A proline, flanked by a phenylalanine and a leucine in a surface loop, was the landmark of this site on MazF, an endoribonuclease from Macrococcus. Beside it lay a short strand, a helix and the loop that followed.

Target sequence: MVEQGTIIKLDLNPTKGKEQAGYRPALVISNKDFNEFTNLVILCPISTTSNSFPLHINLEDNLFTKGKVLCQHPKTIDLNTREYKTIEKVSDEFLNKICTIVSACILPINQ

Starting minibinder: NRELTEGIERVRADLREAEALARQTSGSPRAIGEEMIRKMRALLDEISSSEEAREYLAASRVLLNLLRQYQ

Backbone model:
């Protein structure tokens, strides 16, 4: 079972992805209960773009993975139908930051 | 460009409100909010298109919602 806060590499393209060309890093943000009961994960892609969009959050400097988490692009993926590779885990503090920002994109607005 | 200027001013207004909300917030949400404010303020003067301004406005609205969850 892939744990929350894990960076994995997988083909994020539609169903016709190629192993050698399409693998991109992504951060698993869904919690253990969701992952276990649904057999799905929710993840955010990681990109090395030079885009300064404020919802693109730089990864921690000490990681092997480089880039920014795209907090506005959460995706639901069935990992049982995909080839993927587990790379590393982010810190709990970083995970909390990403989950907080993603949640702010979807929670109702209170004026 | 009027659309660009108006967009930037709306982002600035959202950032002023976010600063006020952050002062009333504690813990990790305050730290996260303050970091986002600093990042956006550092880059505001580099916004050069109305598309960029709309992206920043979207982000400032998310920031406000983030901070409002912890009031």
């Amino acid at each position: 079972m892939v744990e929350q806060g894990t960076i994995i590499k997988l083909d994020l393209n539609p169903t016709k992805g190629k192993e050698q060309a399409g693998y991109r890093p992504a951060l698993v943000i869904s919690n253990k209960d969701f992952n276990e009961f649904t057999n799905l994960v929710i993840l955010c892609p990681i990109s090395t773009t030079s885009n300064s969009f404020p919802l693109h959050i730089n990864l921690e400097d000490n990681l092997f993975t480089k880039g920014k988490v795209l907090c506005q692009h959460p995706k639901t993926i069935d990992l049982n139908t995909r080839e993927y590779k587990t790379i590393e885990k982010v810190s709990d503090e970083f995970l909390n930051k990403i989950c907080t920002i993603v949640s702010a994109c979807i929670l109702p607005i209170n004026q | 460009n009027r659309e660009l200027t108006e967009g930037i001013e709306r982002v600035r207004a959202d950032l002023r409100e976010a600063e006020a909300l952050a002062r009333q917030t504690s813990g990790s949400p305050r730290a996260i909010g303050e970091e986002m404010i600093r990042k956006m303020r550092a880059l505001l003067d580099e916004i050069s298109s109305s598309e960029e301004a709309r992206e920043y406005l979207a982000a400032s609205r998310v920031l406000l919602n983030l901070l409002r969850q912890y009031q």

The binder's second and third helices met the target's P54 loop and its helical stretch from N96 to C105. Each step applied one or more swaps to the baseline, the best design up to that point. All structures and binding outcomes described here were computed, not measured.

## Step 1: S28H and N65Y

The binder's S28 hydrogen-bonded to target N96, while its N65 bonded to the backbone of A104 and L107 and rested against I109. With S28H and N65Y, the binder was predicted to grip far more loosely than the baseline.

H28 kept the bond to N96, but Y65 retained only the contact with I109. Losing an amide suited to pairing with backbone was a plausible cause, although the swaps were not separated.

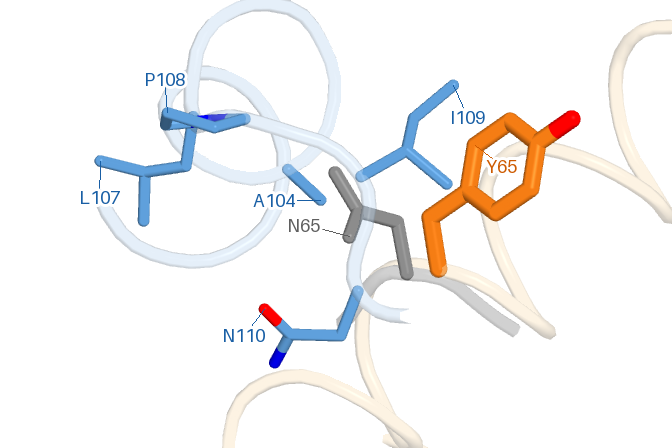
N65Y beside target A104, L107 and I109, with the old side chain gray, the new one orange and target residues blue. These views use one predicted model apiece and draw its polar contacts as dashes; a bond that most other predictions lack is treated as absent in the text.

## Step 2: E55I

E55, in the binder's third helix, lay against target F53. The computed outcome for E55I was a large loss.

Isoleucine still touched F53, and binder K39 and L43 picked up contacts with that loop, while I32 lost target I101. A more hydrophobic neighbor for the ring was evidently not enough, and the contacts did not explain so steep a fall.

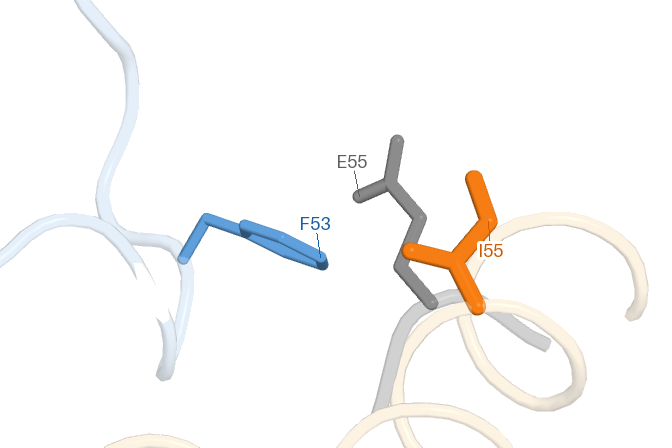
E55I next to target F53.

## Step 3: V62I and L66F

Binder V62 sat against target L55, A104 and C105, and L66 against T100, I101 and A104. For V62I with L66F, the predicted verdict was strongly unfavorable.

The model could not place the binder with confidence, so no new contacts could be read. Enlarging side chains on consecutive helical turns may have overfilled the interface.

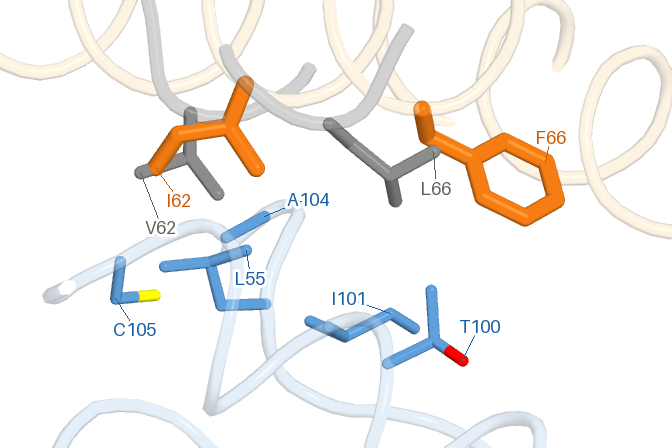
V62I and L66F near target L55, T100, I101, A104 and C105.

## Step 4: V62L

V62L alone changed the binder valine that spanned target L55, A104 and C105. The prediction was a probable, severe impairment.

Leucine touched only C105, and binder I32 lost I101, although E35 and K39 gained contacts. The longer side chain apparently did not fit the valine's space and may have pushed the surfaces out of register.

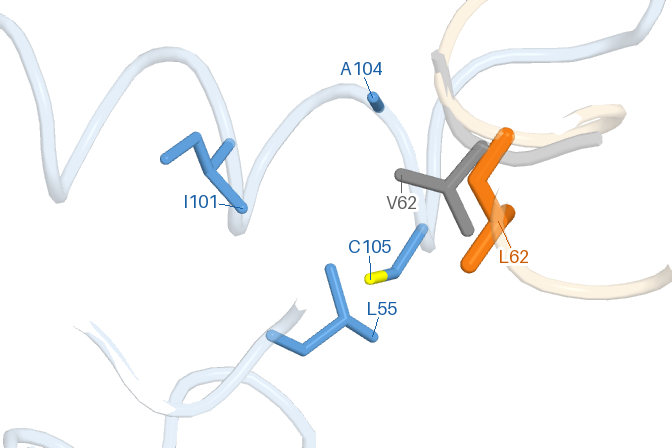
V62L among target L55, I101, A104 and C105.

## Step 5: M36L

M36, in the binder's second helix, leaned on target I101. Once M36L was made, the binder was expected to grip more tightly, and this design became the baseline.

Leucine kept I101, while binder K39 now lay against P54 and hydrogen-bonded to its backbone. Shorter and less flexible than methionine, leucine may have supplied the same nonpolar contact while letting the helix settle closer to the loop.

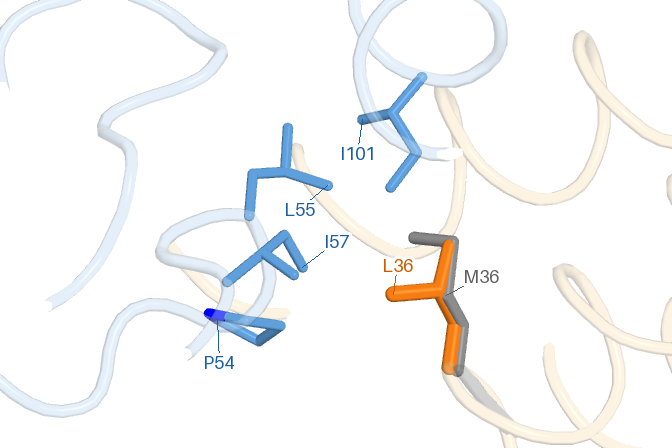
M36L with target P54, L55, I57 and I101.

## Step 6: E35Y and N65S

Binder E35 lay along target K97 and formed a salt bridge with it, while N65 held the backbone of A104 and L107. Against the new baseline, E35Y with N65S came out as a large predicted loss.

Y35 touched I57 and K97 but had no charge for the bridge. S65, probably too short for the backbone bonds, only grazed A104 and I109. Either missing interaction could have been responsible.

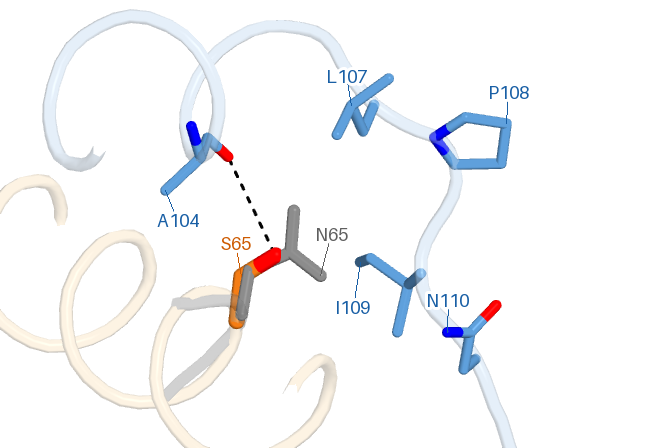
N65S near target A104, L107 and I109.

## Step 7: A59I

The methyl group of binder A59 met target P54 and L55. The computed verdict on A59I was decidedly unfavorable.

Isoleucine added F53 to those partners, but binder E55 lost F53, V62 lost L55, and K39 lost its bond to P54. A branched side chain here probably acted as a wedge, gaining contact at its neighbors' expense.

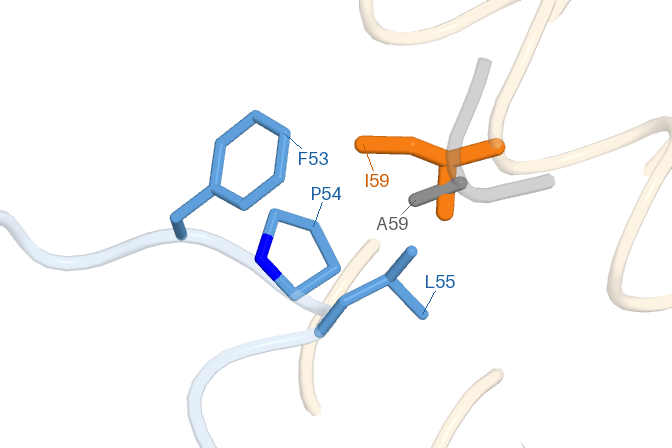
A59I against target F53, P54 and L55.

## Step 8: I32M and E55Y

Binder I32 covered target K97, T100 and I101, and E55 adjoined F53. Together, I32M and E55Y were modelled as a probable, major impairment.

M32 no longer touched I101, whereas Y55 stayed with F53. Binder S28 also lost its bond to N96, and A59 lost L55. Methionine may have fitted the target helix less snugly, but replacing E55 had been costly alone, so the blame could not be assigned.

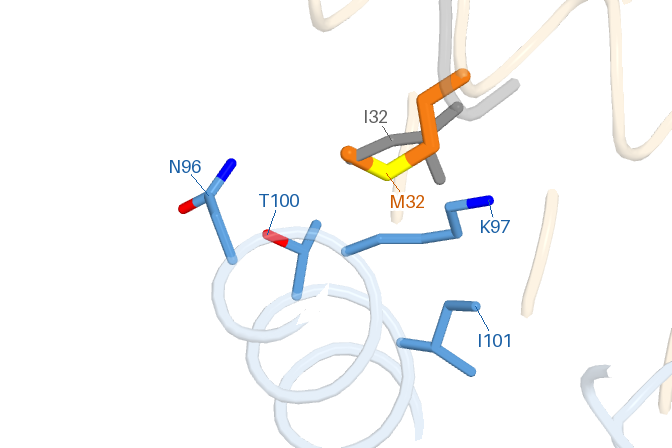
I32M beside target N96, K97, T100 and I101.

## Step 9: V62A and R68D

Binder V62 contacted target L55, A104 and C105, while R68 had no lasting partner on the target. With V62A and R68D, the predicted grip was about as tight as before, and the baseline stayed.

Alanine kept only A104, and D68 remained free. Binder L43 and Y56 gained loop contacts as S28 and K39 each gave up a hydrogen bond. Position 62 seemed to tolerate a gap better than extra bulk, unless R68D masked a cost.

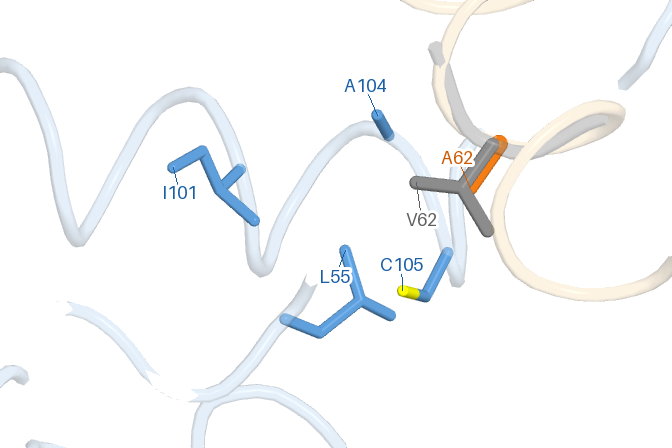
V62A among target L55, I101, A104 and C105.

## Step 10: T5R

T5, in the binder's first helix, made no regular contact with the target. The computed outcome for T5R was a wash, and the swap was not kept.

Arginine found no partner either, so its charge presumably lay too far away to matter.

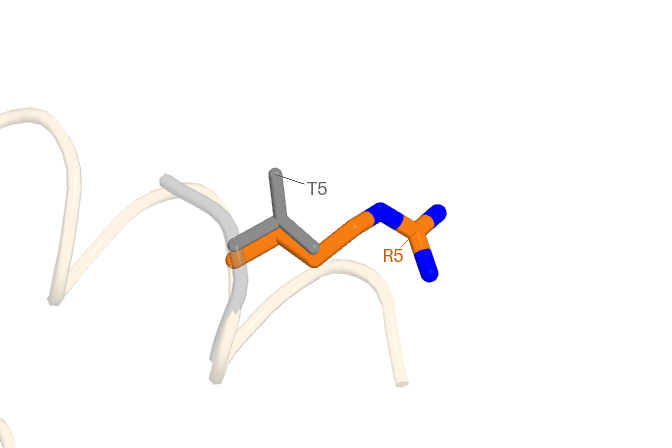
T5R, with no target residue close enough to be drawn.

## Step 11: Y56H and A58G

Binder Y56 rested on target P54, and A58 had no stable target contact. For Y56H with A58G, the predicted verdict was favorable, and both swaps entered the baseline.

The histidine stayed on P54, which binder L43 now also reached, and G58 remained out of contact. E55 lost F53, and K39 lost its bond to P54. A smaller ring may have seated better on the proline, though the glycine could also have contributed.

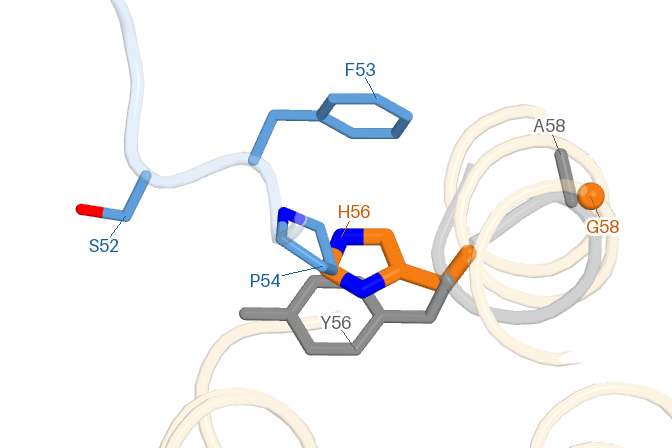
Y56H and A58G near target S52, F53 and P54.

## Step 12: K39E

Binder K39 lay against target P54 and hydrogen-bonded to the backbone of the target's H56. K39E was predicted to be a probable impairment.

Glutamate held no consistent contact, and binder E35 lost its packing against K97. Lysine can donate a hydrogen bond to a backbone carbonyl, whereas a shorter, negatively charged glutamate cannot, which likely explained the decline.

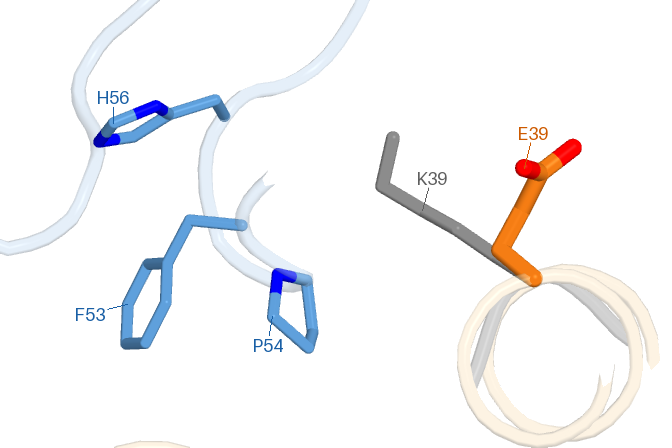
K39E beside target F53, P54 and H56.

## Step 13: D14N and K39E

K39E again replaced the binder lysine that met target P54 and H56, this time with D14N at a first-helix position lacking steady target contact. The pair was expected to grip far more loosely than the baseline.

Neither new residue engaged the target, E35 again lost packing on K97, and A59 lost L55. The missing lysine probably accounted for part of the fall, but it was unclear why D14N should deepen it.

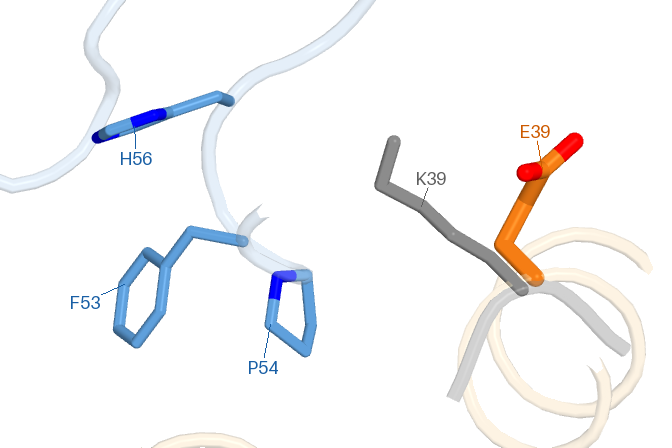
K39E near target F53, P54 and H56.

## Step 14: V62L

V62L was applied to the updated baseline, where the binder's valine still met target L55, A104 and C105. The modelled outcome was a large loss.

Leucine again touched only C105. Binder I32 lost I101, and A59 lost F53 and L55. The same result in a different background strengthened the inference that space here was limited.

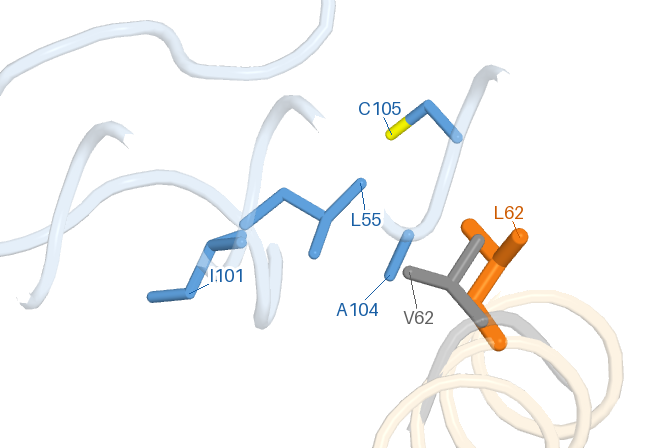
V62L with target L55, I101, A104 and C105.

## Step 15: M40G and E46K

Binder M40 lay on target P54, and E46 just brushed S52. The predicted verdict on M40G with E46K was neutral, leaving the baseline in place.

G40 scarcely reached P54 and K46 had no steady partner, while the binder's H56 gained F53. The methionine contact appeared dispensable in this pairing, perhaps because other side chains still surrounded the proline.

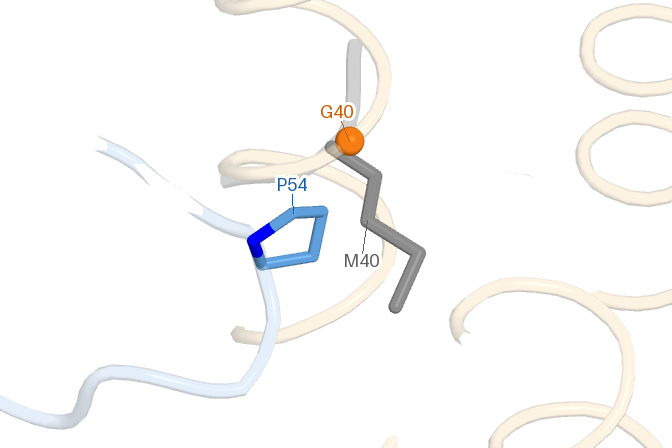
M40G next to target P54.

## Step 16: S50A and E51Q

Neither S50 nor E51, early in the binder's third helix, touched the target consistently. S50A with E51Q was computed to be a probable wash and was not carried forward.

Both replacements also stayed clear, which presumably explained why dropping a hydroxyl and a charge mattered so little.

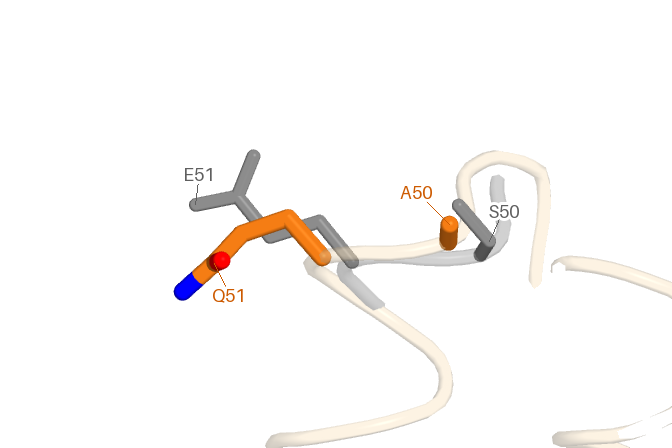
S50A and E51Q, with no target residue near enough to be drawn.

## Step 17: A42R

A42, in the binder's second helix, had no persistent target contact. With A42R, the binder was predicted to grip about as tightly as the baseline, which was retained.

Arginine did not engage the target. Binder K39 regained its bond to P54 while E35 lost packing against K97, small shifts that may have offset each other.

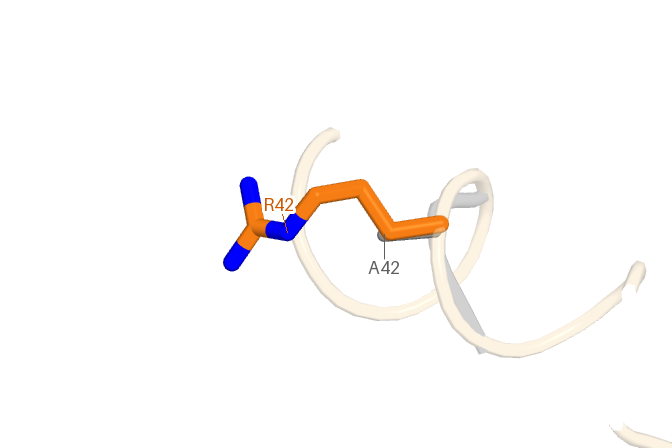
A42R, with no target residue in drawing range.

## Step 18: M40Y

M40Y put an aromatic ring where the binder's methionine met target P54. The computed outcome was a large loss.

Tyrosine kept P54, and binder K39 gained I57, but I32 lost I101, A59 lost F53 and V62 lost L55. Since glycine had been tolerated here, the rigid ring probably crowded the loop and disturbed the fit of both helices.

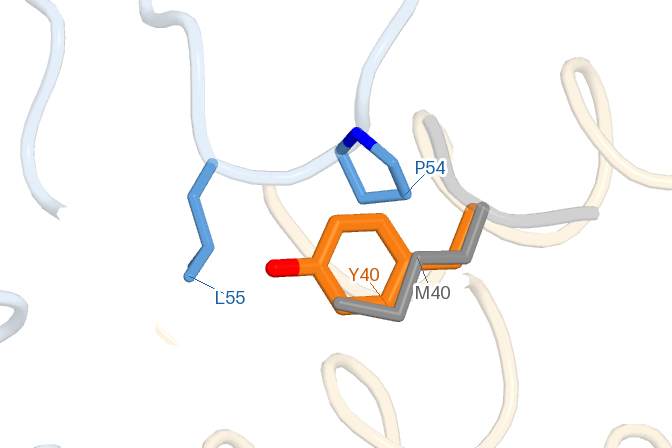
M40Y against target P54 and L55.

## The resulting design

The best design overall came from step 11 and carried M36L, Y56H and A58G. It was predicted to bind far better than the starting design, with a confidently modelled interface.

Final sequence: NRELTEGIERVRADLREAEALARQTSGSPRAIGEELIRKMRALLDEISSSEEAREHLGASRVLLNLLRQYQ

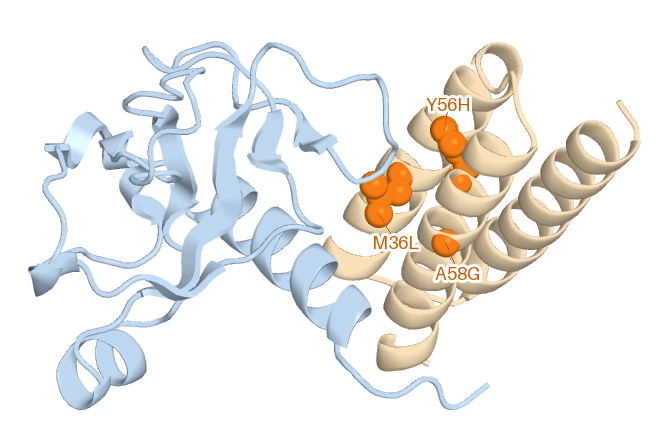
The whole final complex, with the target pale blue, the binder pale orange and side chains that differ from the start as orange spheres.

The predictions favored a close nonpolar fit without added bulk. Binder I32, L36 and L66 covered the target helix around I101, with leucine preferred to methionine at 36. A59 and V62 met the F53 to L55 loop, V62 also reaching A104 and C105, and both positions favored small side chains. L43 and the binder's H56 lay against P54, although histidine's advantage was seen only together with G58.

Around this core, the predictions favored lysine over glutamate at binder position 39, facing the backbone of target H56. They also supported keeping E35 opposite K97 and N65 against the backbone of A104 and L107, though those were changed only in paired swaps. The choices to avoid were isoleucine at 55 or 59, leucine at 62, tyrosine at 40 and an acid at 39, while most swaps away from the interface made little predicted difference.